# Mutating a minibinder against a bacterial NUDIX protein

The target is a bacterial NUDIX domain-containing protein.

Target sequence: MTAIRKACPVVLRRGRRGPEILVFGHPTAGTQLVKGTVEDGEEPASAALRELREESGIAHAVVEAFLGILRLEEAPEEEWYVFLCRTEPLPDTWRHLAEDDCGHEFSFFWHPLDEAPGEDWHPIFKAALDFIRAALRTASRGHGR

Starting binder sequence: MKEITLEELIEIFNSLSPKLQKLFKKDFEKVIEKLKKGEKIKYLDAGDGGNQSMYNMFKLAEKEKEEKQ

Co-folded model of the target and the binder:
């Protein structure tokens, strides 16, 4: 049985009251993190950068660290390869038209890393945020090993 | 976790106010096409954005039902 591999690029910035994580509003699905399927023959890190570009328009990111593999109880067949990515400075907000059948435009903004997710977050993204926060705390104690 | 059926999805969509029907129409149609092709969608499925939109649609349908009572 082959796992479905997803890549999740994490982008942080320093806000006035601490670190913030890049998220976006989906018009009908609520607030999400960028993620997408790792294609056949593609490395998960490359997929993370590709999905970041496709969903947000960020073209000049690099993978800074691998944060681990998230496994969801709700979707045990999926493995999310989570990467911390470094970018050039980005705006406080922007919109990006995602190519899909529905023509949705994603609205990007910054969520304080330690703020609880809102009610419009799907449970999988609430779980992802918890995973990311835990992984970042571990990396901070170990000096980013 | 409960698999979402074609009939259940149609019933929920039809129960929405006109405003919410307009909001979810395209996502609903996309997911309906998947189900007609035989794809399976679990209630809390981590799948694509369309599945996550249907999760949100179900939440809002329940909220509207409660407001009418």
């Amino acid at each position: 049985m082959t796992a479905i591999r997803k890549a999740c690029p994490v982008v942080l910035r320093r806000g006035r009251r601490g670190p913030e994580i890049l998220v976006f509003g989906h018009p009908t699905a609520g607030t999400q993190l960028v993620k997408g399927t790792v294609e056949d023959g593609e490395e998960p890190a490359s997929a993370a950068l590709r999905e970041l570009r496709e969903e947000s328009g960020i073209a000049h990111a690099v993978v800074e660290a691998f944060l681990g593999i998230l496994r969801l109880e709700e979707a045990p067949e999926e493995e999310w390869y989570v990467f911390l990515c470094r970018t050039e400075p980005l705006p406080d907000t922007w919109r990006h038209l995602a190519e899909d059948d529905c023509g949705h435009e994603f609205s990007f903004f910054w969520h304080p890393l330690d703020e609880a997710p809102g009610e419009d977050w799907h449970p999988i993204f609430k779980a992802a945020l918890d995973f990311i926060r835990a992984a970042l705390r571990t990396a901070s104690r170990g000096h980013g090993r | 976790m409960k698999e979402i059926t074609l009939e259940e999805l149609i019933e929920i969509f039809n129960s929405l106010s006109p405003k919410l029907q307009k909001l979810f129409k395209k996502d609903f149609e996309k997911v309906i096409e998947k189900l007609k092709k035989g794809e399976k969608i679990k209630y809390l499925d981590a799948g694509d954005g369309g599945n996550q939109s249907m999760y949100n649609m179900f939440k809002l349908a329940e909220k509207e039902k409660e407001e009418k009572q």

All structures and binding effects described here are computed predictions, not experimental measurements.

## K to R at position 59

In helix 3 of the binder, K59 hydrogen bonds to the backbone of target E119. Computed against the starting design, the mutation to R is positive for binding.

R59 keeps that bond, packs against target E119 and D120, and forms a salt bridge with E119, as binder K63 now does too. Arginine's broad, positively charged tip probably suits this acidic patch. The mutant becomes the parent for what follows.

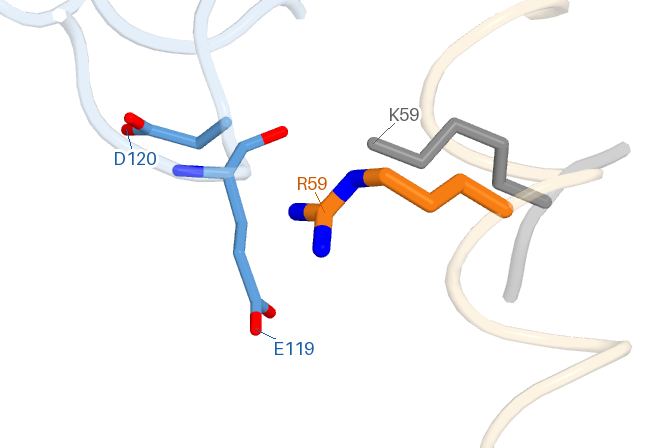
K to R at position 59, with the old side chain gray, the new one orange, and target E119 and D120 blue. Only one of the repeated predictions is pictured each time, with dashes for its possible hydrogen bonds; the discussion ignores those that don't recur across predictions.

## Y to F at position 55

Binder Y55, in helix 3, rests against target H122 and P123. With F here, the binder is predicted to hold the target more loosely than the parent does.

F55 keeps the same partners, while binder K30 loses contact with target D101. The missing hydroxyl seems to matter, although the local contacts do not show why.

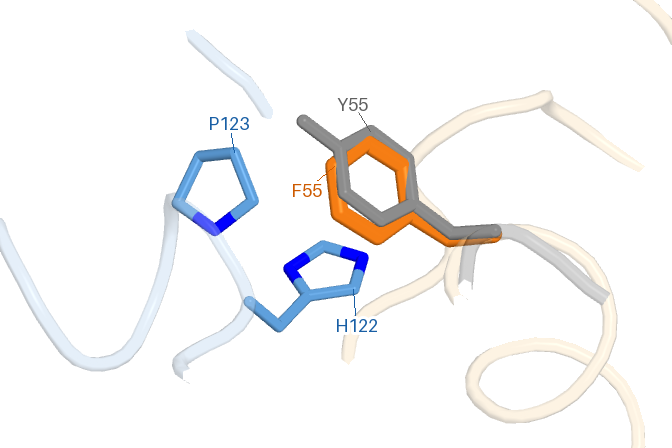
Y to F at position 55, beside target H122 and P123.

## Q to N at position 52

Binder Q52, in helix 3, hydrogen bonds to target Q32 and packs against target H122. Once N is in the sequence, affinity is expected to be lower.

N52 gives up these partners for target A29, and binder L44 gains a backbone hydrogen bond to target H122. The amide is one carbon shorter and probably cannot reach as glutamine does.

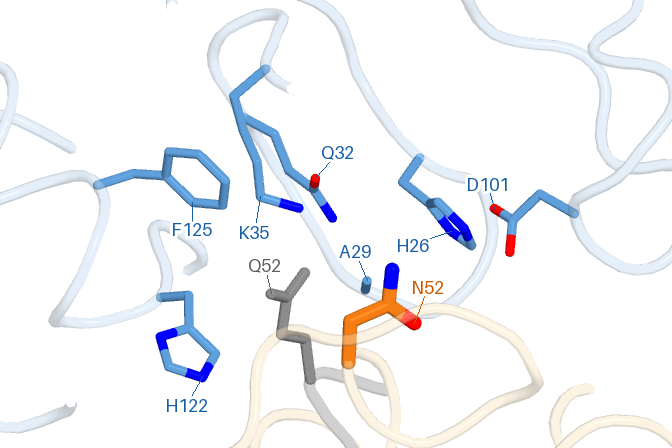
Q to N at position 52, among target residues including A29, Q32 and H122.

## Y to A at position 55

This mutation removes the binder ring that lies against target H122 and P123. From what the model says, it likely diminishes binding.

A55 only grazes H122. A methyl group presumably leaves bare much of the surface that tyrosine covers.

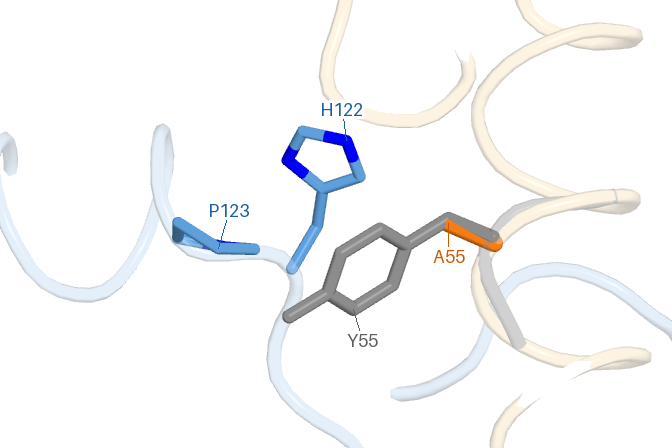
Y to A at position 55, with target H122 and P123.

## L to R at position 44

In the parent, the loop residue L44 touches target E74, H122 and P123. The R mutant's predicted engagement with the target fades.

R44 retains only E74, without forming a salt bridge, and binder K30 leaves target C102. A long, charged chain appears to sacrifice packing for little return.

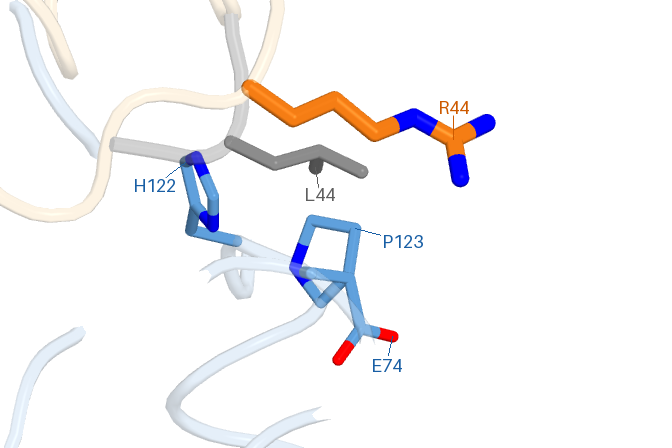
L to R at position 44, near target E74, H122 and P123.

## R to G at position 59

Binder R59 pairs with target E119 and also packs against target D120. What is modeled here is its replacement by G, which appears to impair binding severely.

The mutant cannot be placed reliably on the target, so its contacts are unknown. Glycine has no side chain to offer the acidic patch and may also destabilize helix 3.

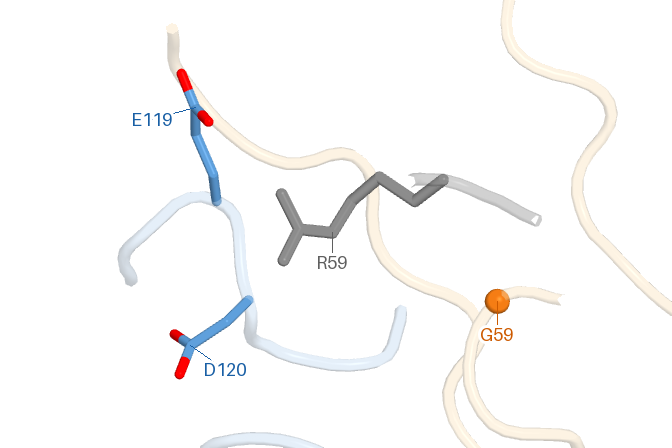
R to G at position 59, overlaid on the parent's pose, with target E119 and D120.

## Y to L at position 55

Here a branched aliphatic chain replaces the binder tyrosine that meets target H122 and P123. Computed against the parent, the mutation is strongly negative for binding.

L55 still touches both residues, while binder K30 loses target D101. A flat ring with a polar tip may fit best here, but the contacts do not explain why leucine fares worse than alanine.

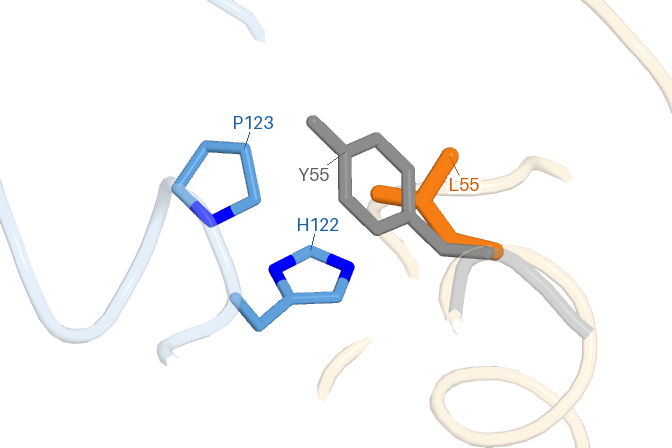
Y to L at position 55, alongside target H122 and P123.

## L to F at position 23

Binder L23, in helix 2, leans on target T28. With F in its place, the binder is predicted to hold the target far more loosely.

F23 also touches T28, so the contacts leave the loss unexplained. The larger, rigid ring may be hard to accommodate.

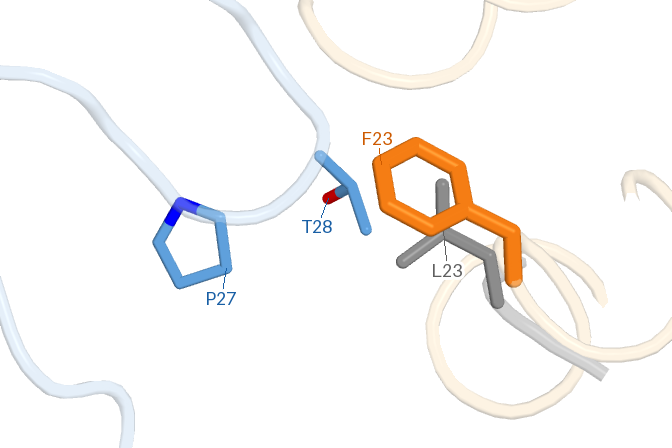
L to F at position 23, near target P27 and T28.

## L to Y at position 44

This mutation puts a ring where binder L44 meets target E74, H122 and P123. Once Y is in the sequence, predicted affinity is lower.

Y44 keeps these partners and adds target I124, while binder D45 moves away from the like charge of target E78. Those changes look helpful and do not account for the result. Perhaps the extra bulk strains the binder loop.

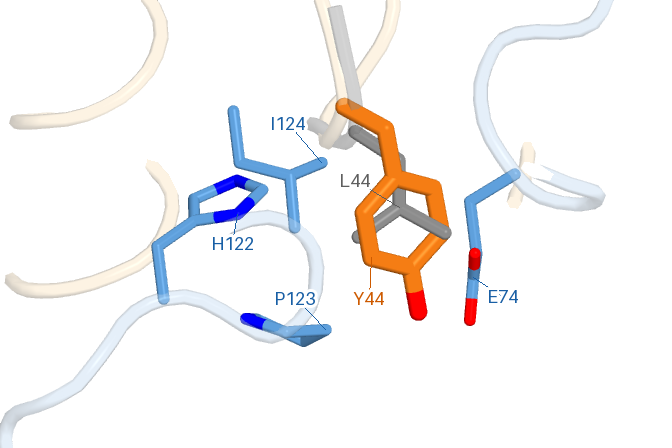
L to Y at position 44, with target E74, H122, P123 and I124.

## N to I at position 56

Binder N56, in helix 3, hydrogen bonds to the backbone of target T28 and touches target A29. According to the model, the mutation to I likely diminishes binding greatly.

No dependable bound structure emerges. Isoleucine's side chain cannot hydrogen bond, so a plausible cause is the loss of the polar link to the target backbone.

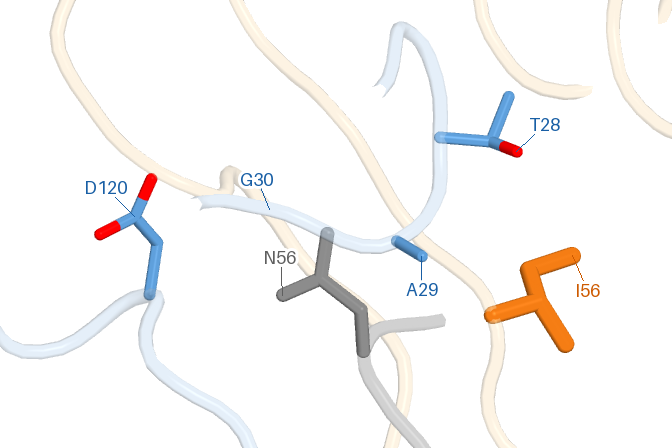
N to I at position 56, overlaid on the parent's pose, with target T28, A29, G30 and D120.

## L to V at position 44

This mutation shortens the binder side chain that meets target E74, H122 and P123. The V mutant's predicted engagement with the target intensifies greatly.

V44 keeps E74 and H122 but releases P123. Along the binder loop, K42 gains a salt bridge with target E77, D45 packs against target E78, and A46 meets target K6. Binder Q52 loses its hydrogen bond to target Q32.

Given the results with R and Y, a compact hydrophobic residue probably lets the whole loop settle more favorably. This mutant, carrying V44 and R59, becomes the parent.

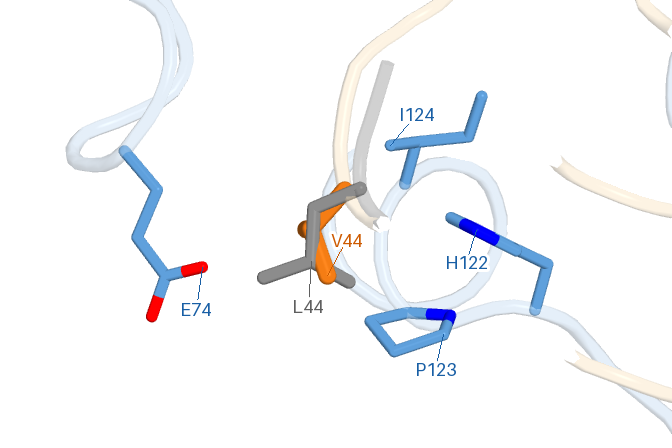
L to V at position 44, with target E74, H122, P123 and I124.

## S to H at position 53

Binder S53, in helix 3, sits against target T28 and hydrogen bonds to it. The modeled change to H appears to impair binding sharply.

H53 touches target T28 and A29 without that bond. Also lost are the hydrogen bond from binder D27 to target H104 and the new contacts of binder K42 and D45. The ring may crowd a site sized for serine and shift the binder.

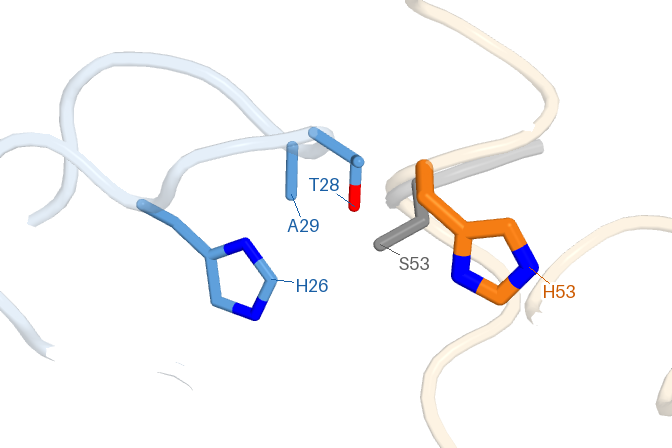
S to H at position 53, near target H26, T28 and A29.

## R to K at position 59

In the current parent, R59 packs against target E119 and D120 and forms a salt bridge with E119. Computed against this parent, restoring K is strongly negative for binding.

K59 makes only a hydrogen bond to the E119 backbone, and binder Y43 loses a backbone hydrogen bond to target H122. Since the charge is unchanged, arginine's shape and reach probably matter, even with V44 present.

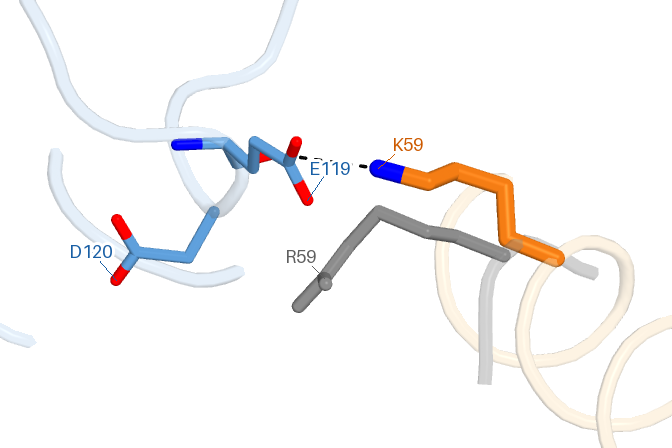
R to K at position 59, beside target E119 and D120.

## K to R at position 63

Binder K63, a turn further along helix 3, forms a salt bridge with target E119. With R here, the binder is predicted to hold the target much more loosely.

The bridge survives, and binder A46 and Q52 gain contacts, but binder Y43 loses its bond to target H122 and binder D45 its packing against target E78. The bulkier tip may shift the binder at the loop's expense, though the contacts give no clear cause.

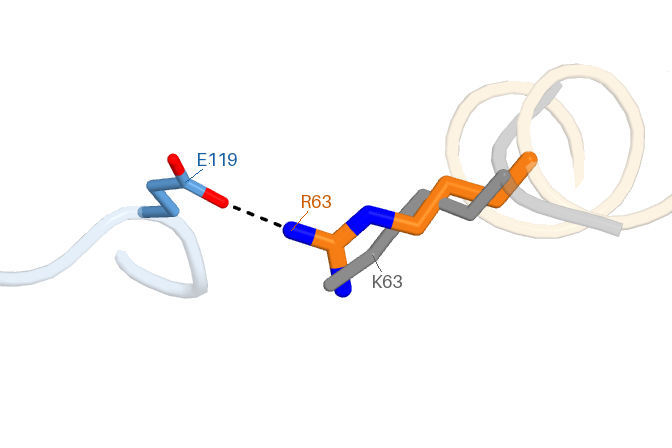
K to R at position 63, with target E119.

## A to L at position 46

In the parent's loop, A46 nestles against target K6, K35 and W80 and makes a backbone hydrogen bond to target E78. Once L is in the sequence, affinity is expected to be much lower.

L46 instead packs against target A75, E78 and I124. Its backbone bond disappears, as do the bonds from binder D27 to target H104 and binder Y43 to target H122. Leucine is probably too large for alanine's niche and displaces the loop.

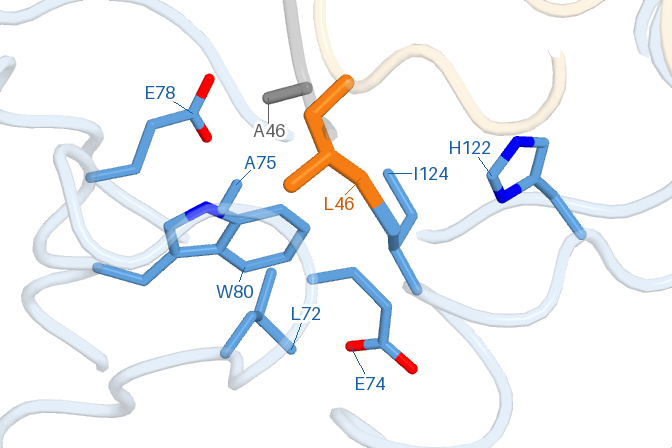
A to L at position 46, among target residues including A75, E78, W80 and I124.

## R to H at position 59

This mutation replaces the binder arginine that lies across target E119 and D120. From what the model says, H likely diminishes binding substantially.

H59 merely brushes E119. The binder loop also rearranges, with K42 losing target E77, and Y43 and V44 losing target H122, while D45 and A46 find new partners. Histidine, shorter and mostly neutral, is presumably a poor match for the acidic patch. The parent is retained.

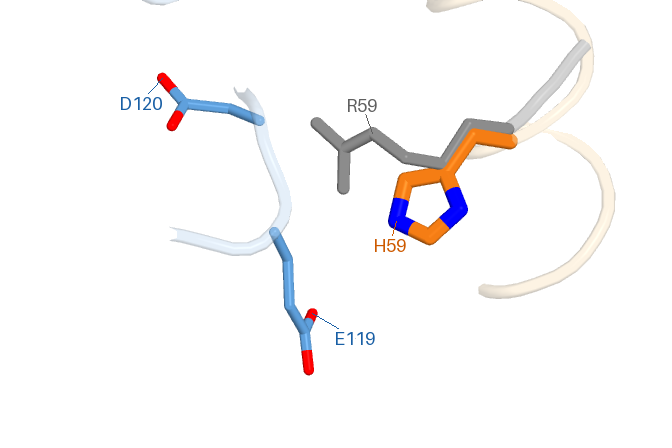
R to H at position 59, near target E119 and D120.

## The final design: L to V at position 44 and K to R at position 59

The best design carries these two mutations and is predicted to bind far better than the starting design, with a confidently modeled interface.

Final binder sequence: MKEITLEELIEIFNSLSPKLQKLFKKDFEKVIEKLKKGEKIKYVDAGDGGNQSMYNMFRLAEKEKEEKQ

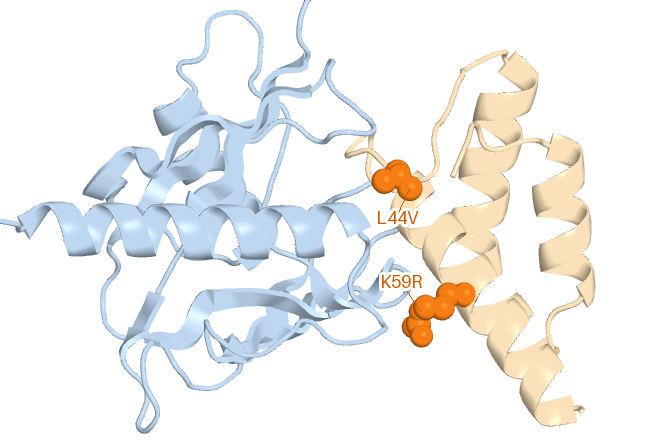
The final complex, with the target pale blue, the binder pale orange, and the mutated side chains V44 and R59 as orange spheres.

## What the predictions favor

Opposite target E119 and D120, the predictions favor positive residues on binder helix 3, specifically arginine at position 59 and lysine at 63. The two are not interchangeable, and glycine or histidine at 59 is strongly disfavored.

Around target T28, they favor small polar binder residues that hydrogen bond, S53 and N56, with leucine rather than phenylalanine at position 23. Binder D27 also bonds here, though no mutant tests it. Near target H122, they prefer tyrosine at binder position 55 to F, A or L, and glutamine at 52 to the shorter asparagine.

In the binder loop, they favor compact hydrophobic side chains: valine at position 44 against target E74 and H122, and alanine at 46 against target K6, K35 and W80. The changes to avoid are added bulk at binder positions 23, 44, 46 and 53, and a nonpolar replacement for the amide at 56.